Interviewer: The target is the putative bacterial N-acetyltransferase YjcF: MPQFREIAHNSDDYRRACRLRQAVLRSPLGLDLFQEDLAGEADQLHFGLFEAAELLACVVAKPTSPTAVQLRQMAVDPTQQGRGYGRRLLGSVEPALVERGYTSVTLHARVPAIGFYEKLGYRLVGGEFEEVGIAHVEMQKDLDG

The starting design is this minibinder: NGMTPGEIYEEIQRLAPQLQEAVRRLKAHERETAGNPDDPAVRAERERLKRRLREVDARYAAYNPMS

The two are predicted to dock like this:
């Protein structure tokens, strides 16, 4: 059974997460994650789903206020796609954020993926914008049901 | 839908280079035409390159919904 874990910044698991993020999110766009400010991620929360030592999926949660976070850079191992791990990861992240006192989550969805997030309870809260030539929208979910 | 994990993996491996090429071509066009960005032919080609990029990204985003 895949296990949900928080990942310590500058751990071996963090390095695994960065390699996955590079492969899935940055290399296909001609970008280099390792030229971004990874040291600044020490103040952000890092989460993953694991099978033993194998990282299946990861996501970063960046606090934007004492009660709000932005999820960013969710990546699923391409060999593990089609198994619902993105949905499962987010379903585990949300209770962990509630335990830390967060009540609101935002994210920047690629426009073709709006339906994926709507099924998870996120709603549109802004207009379309571009990042690296890719159309995105901001979506939000309140964690205090 | 109905794809095996191996088929999904092969689809992702096929799409990723296409996405990278679409991004590369758009960036190259923008760089090469920076001195004359309002020329109608320059604008038309930029829009064609953006459409291609959006087409490939729509398929890739099914597997990677967040940047």

Where do they meet?

Designer: The binder's two helices lie against the target's Pro28 and Leu29, the loop carrying Pro78 and Gln81, and the region around Arg110 and Ile134. Its tail reaches in among the target's Met74, Leu107 and Tyr117. All structures and effects here come from a prediction model, so real binding may differ.

Interviewer: What does A62V, in the binder's second helix, do?

Designer: Computed binding goes up, and this becomes the parent. Neither alanine nor valine keeps a steady contact with the target, so the interface doesn't explain the gain.

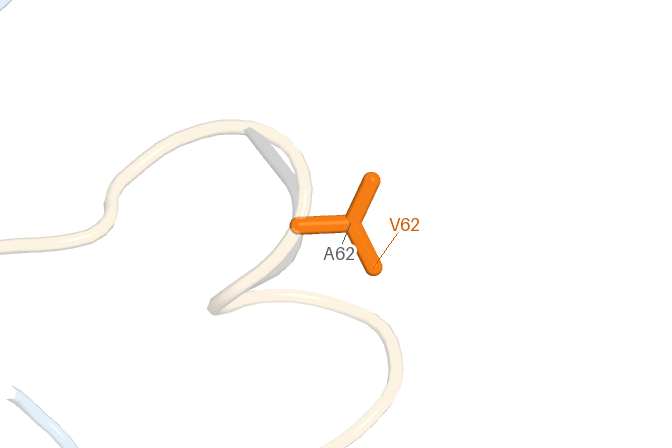
A62V, with no target residue close enough to draw; close-ups show old side chains in gray, new ones in orange and target residues in blue. Each close-up shows one of several predicted models, with close polar atoms joined by dashes; the discussion ignores those that don't recur across predictions.

Interviewer: And P65S, in the tail?

Designer: It scores far below the parent, and the binder can no longer be placed reliably. Pro65 nestles against the target's Met74, Phe116 and Tyr117, with backbone hydrogen bonds to Arg110 and Tyr117. Serine probably lacks both the nonpolar surface and the rigidity this spot needs.

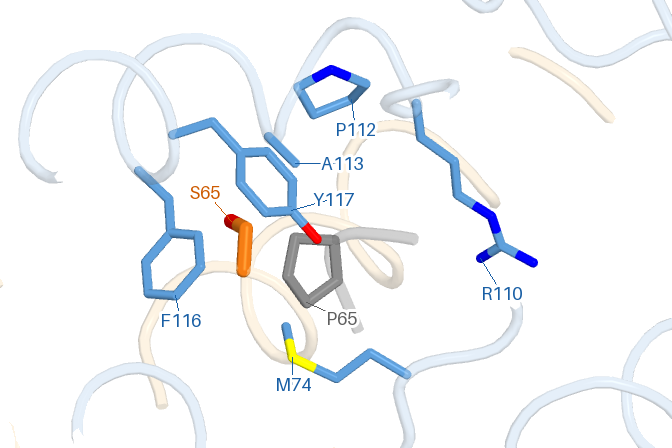
P65S with target residues including Met74, Arg110, Phe116 and Tyr117.

Interviewer: What about V23E, in the first helix?

Designer: Predicted affinity is lower. Glutamate touches the target's Leu29 just as valine does, but it likely pays a price for bringing a charge against a hydrophobic side chain.

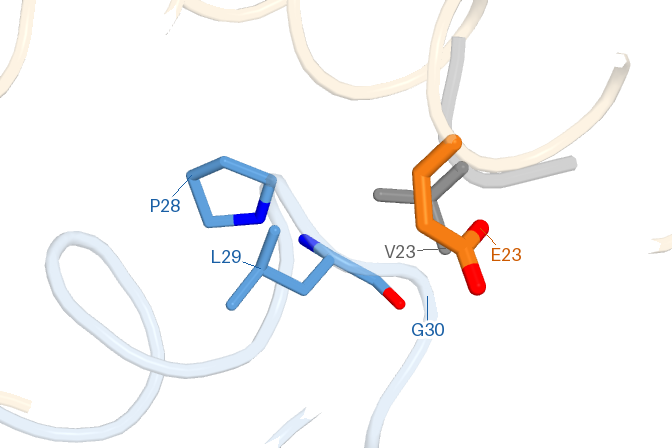
V23E with the target's Pro28, Leu29 and Gly30.

Interviewer: How does Y60P fare in the second helix?

Designer: The calculation strongly disfavors it. Tyr60 hydrogen-bonds to the backbone of the target's Val24 and rests against Pro28 and Arg110, whereas proline only grazes Arg110. The binder's Val23 and Leu53 lose contacts too, and its Lys50 loses a salt bridge to the target's Glu130. Proline may be distorting the helix as well as removing the aromatic ring.

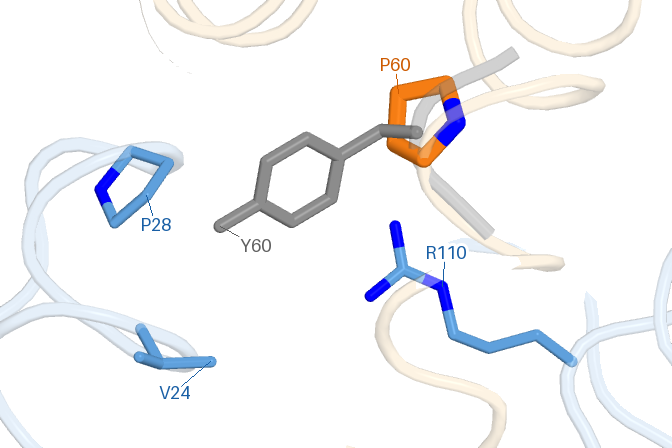
Y60P with the target's Val24, Pro28 and Arg110.

Interviewer: Back in the tail, what happens with P65E?

Designer: Computed binding drops sharply, and the binder's position becomes uncertain. As with serine, the proline ring is gone, and here a charge would also have to be accommodated near the target's Met74 and Phe116.

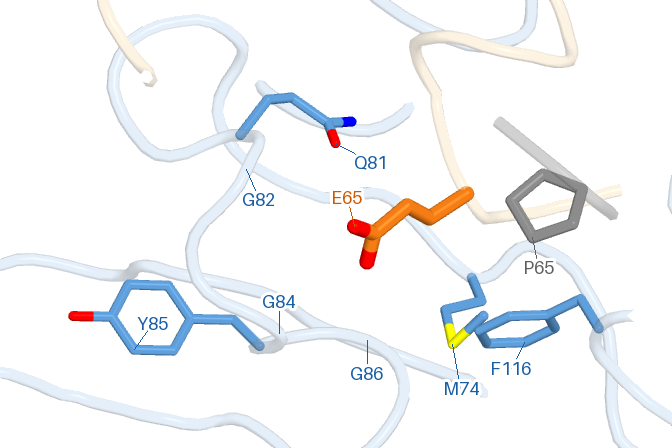
P65E, laid onto the parent's pose, with target residues including Met74, Gln81 and Phe116.

Interviewer: And L19E, in the first helix?

Designer: It is inferior by the score. Leu19 covers the target's Pro28 and Leu29. Glutamate keeps Leu29 and forms a salt bridge with Arg110, but gives up Pro28, while the binder's Tyr60 loses its hydrogen bond to Val24. The new ion pair apparently cannot repay those losses.

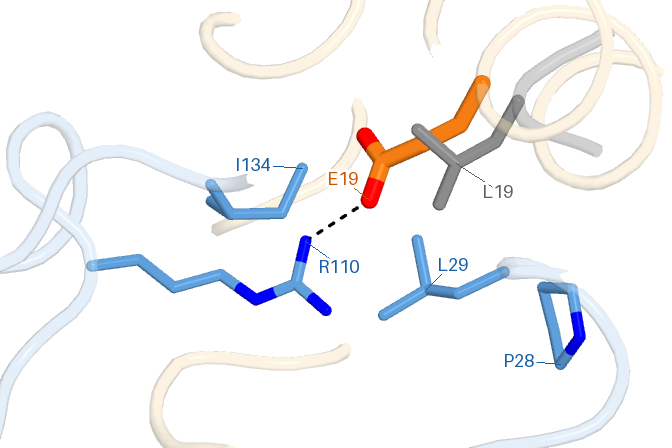
L19E with the target's Pro28, Leu29, Arg110 and Ile134.

Interviewer: What comes of I12Q, earlier in that helix?

Designer: It scores below the parent. Ile12 lies against the target's Pro78 and Gln81. Glutamine keeps both contacts and adds a hydrogen bond to the Pro78 backbone, but a polar group must shed water to bond, so nonpolar contact may be worth more here.

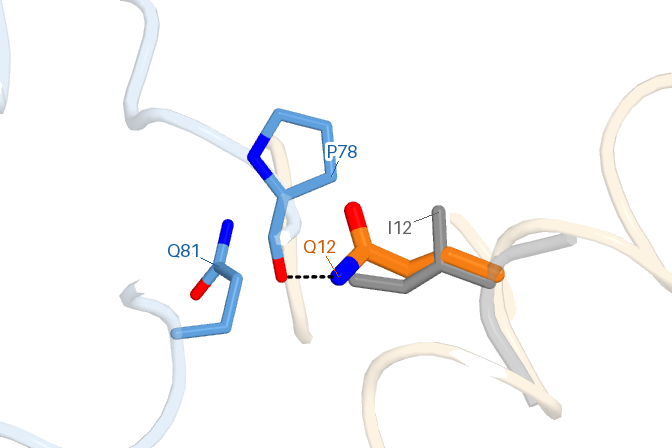
I12Q with the target's Pro78 and Gln81.

Interviewer: And I12V at the same position?

Designer: Predicted affinity is again lower. Valine, one carbon smaller, only brushes the target's Pro78 and Gln81. Together, these steps suggest that the position needs both nonpolar character and isoleucine's reach.

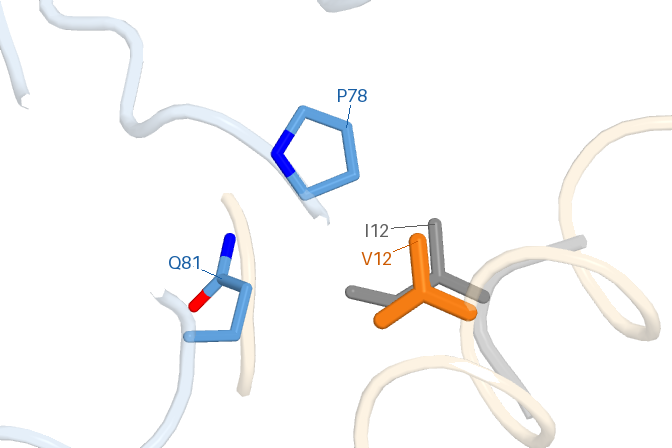
I12V with the target's Pro78 and Gln81.

Interviewer: What does M66E do in the tail?

Designer: Computed binding falls steeply, with no dependable placement of the binder. Met66 fits among the target's Leu71, Arg72, Gln73, Met74, Leu107 and Tyr117. That largely hydrophobic pocket plausibly suits a flexible, nonpolar chain and makes a carboxylate costly to bury.

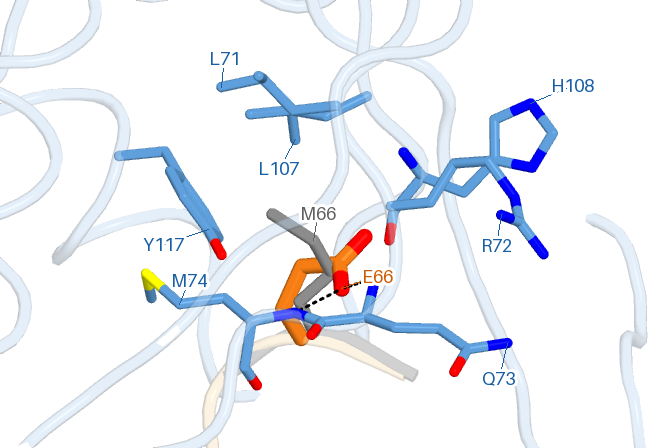
M66E with target residues including Leu71, Met74, Leu107 and Tyr117.

Interviewer: How about V23M, in the first helix?

Designer: The calculation favors it, so it joins Val62 in the parent. Methionine keeps valine's contact with the target's Leu29 and extends to Gly133. Elsewhere, the binder's Ser67 gains a hydrogen bond to Arg110, while its Lys50 loses the Glu130 salt bridge. Given the glutamate result, length seems to help when the side chain is nonpolar.

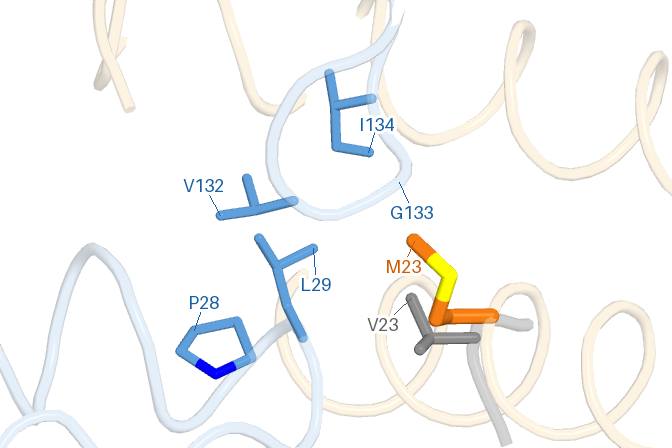
V23M with target residues including Leu29, Gly133 and Ile134.

Interviewer: What about Y63I, at the end of the second helix?

Designer: It is far inferior by the score. Tyr63 leans on the target's Gln81 and hydrogen-bonds to it through the backbone; isoleucine hardly reaches it. The binder's Pro65 also loses its bond to Tyr117, and Met66 its contacts with Arg72 and Gln73. The tyrosine may therefore help seat the tail.

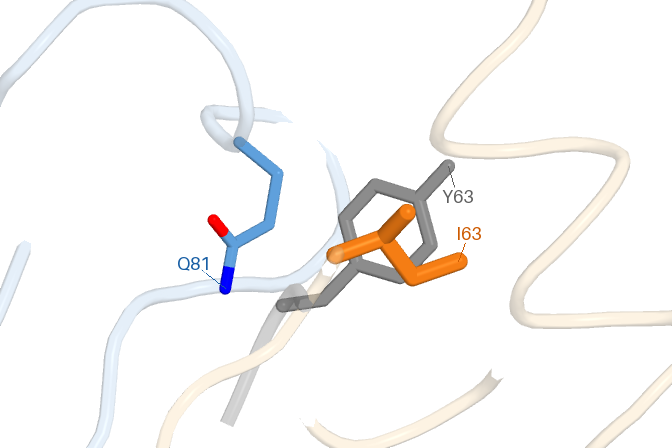
Y63I with the target's Gln81.

Interviewer: And L19I, in the first helix?

Designer: Predicted affinity is much lower. Isoleucine keeps the target's Pro28 but loses Leu29, and the binder's Tyr60 comes away from Pro28. The two residues are isomers, so shape is the likely issue: like glutamate, isoleucine covers only part of the patch that leucine spans.

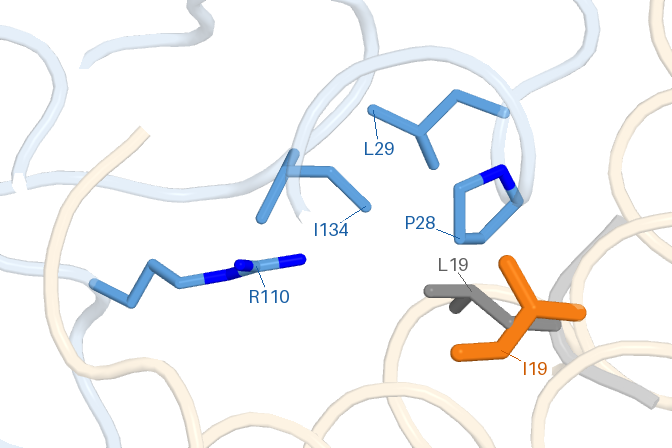
L19I with the target's Pro28, Leu29, Arg110 and Ile134.

Interviewer: What does Y9L do, near the start of that helix?

Designer: It scores about level with the parent, which keeps its tyrosine. Both residues contact the target's Pro78 and Thr79, so neither the aromatic ring nor the hydroxyl appears essential.

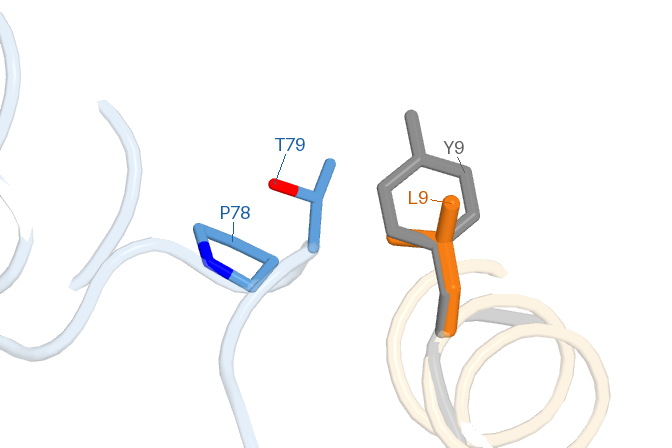
Y9L with the target's Pro78 and Thr79.

Interviewer: And A61L, in the second helix?

Designer: This mutation is heavily disfavored by the calculation, and no trustworthy pose emerges. Ala61 sits close against the target's Arg110 and Pro112, where there is probably room for a methyl group but not for leucine.

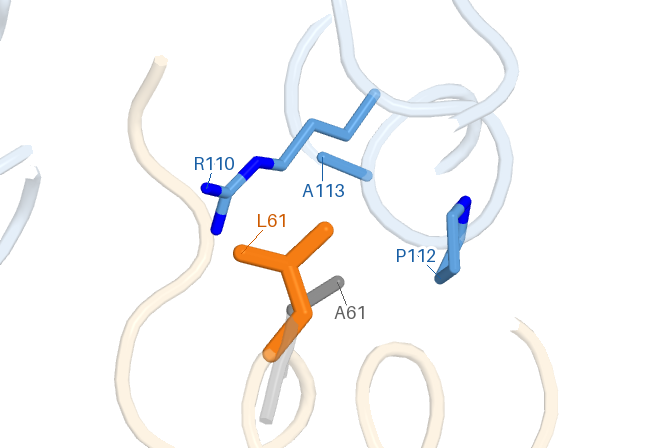
A61L with the target's Arg110, Pro112 and Ala113.

Interviewer: Next door, what about Y60I?

Designer: Computed binding goes down. Isoleucine loses tyrosine's hydrogen bond to the target's Val24 and its contact with Pro28, and only skims Arg110. The binder's Ser67 also loses its bond to Arg110. Since isoleucine fits a helix better than proline, the tyrosine side chain seems to matter in its own right.

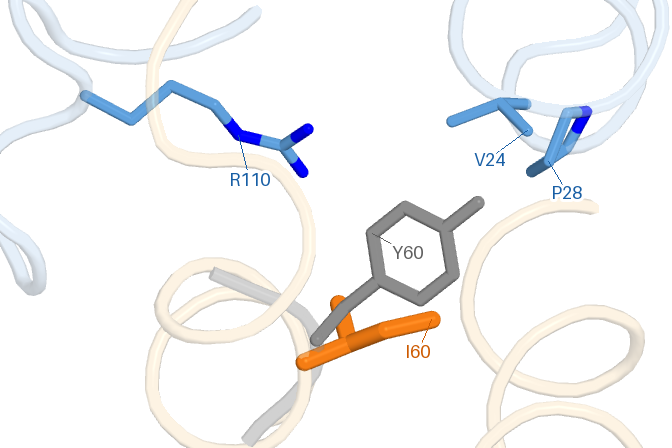
Y60I with the target's Val24, Pro28 and Arg110.

Interviewer: How does N64Y fare, where the tail begins?

Designer: It scores above the parent and is carried forward. Asn64 touches the target's Val24 and hydrogen-bonds to Arg110 through its backbone. Tyrosine keeps both, adds contact with Leu25, Val76 and Gln81, and hydrogen-bonds to Gln81 and the Val76 backbone. The ring seems to fill unused space while satisfying polar groups, outweighing the loss of the bond between the binder's Pro65 and the target's Tyr117.

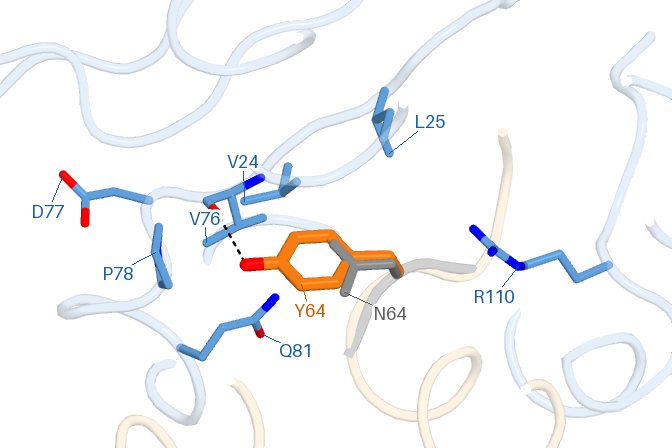
N64Y with target residues including Val24, Leu25, Val76 and Gln81.

Interviewer: Which design is best overall?

Designer: The one combining A62V, V23M and N64Y. Its predicted affinity is far higher than at the start, and its interface is modelled with confidence. Its sequence is: NGMTPGEIYEEIQRLAPQLQEAMRRLKAHERETAGNPDDPAVRAERERLKRRLREVDARYAVYYPMS

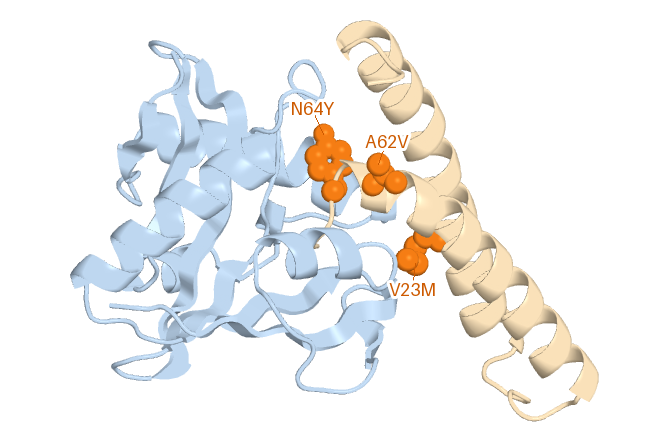
The final complex, with the target pale blue, the binder pale orange and the changed side chains as orange spheres.

Interviewer: So what does this target want from a binder?

Designer: The predictions favor a well-seated tail: Tyr64 between the target's Val24 and Val76, rigid Pro65 against Phe116 and Tyr117, and nonpolar Met66 in the pocket by Leu71 and Leu107. In the binder's second helix, they favor tyrosines at 60 and 63, facing the target's Pro28 and Gln81, a small residue at 61 and, for unclear reasons, valine at 62. The first helix does best with well-fitted hydrophobic side chains: Ile12 on the target's Pro78, Leu19 across Pro28 and Leu29, and Met23 reaching toward Gly133. Position 9 accepts tyrosine or leucine.

The calculation disfavors negative charge at binder positions 19, 23, 65 and 66, bulk at 61, proline at 60, and isoleucine at 19, 60 or 63. An extra hydrogen bond or salt bridge appears not to pay when it comes at the cost of a good nonpolar fit.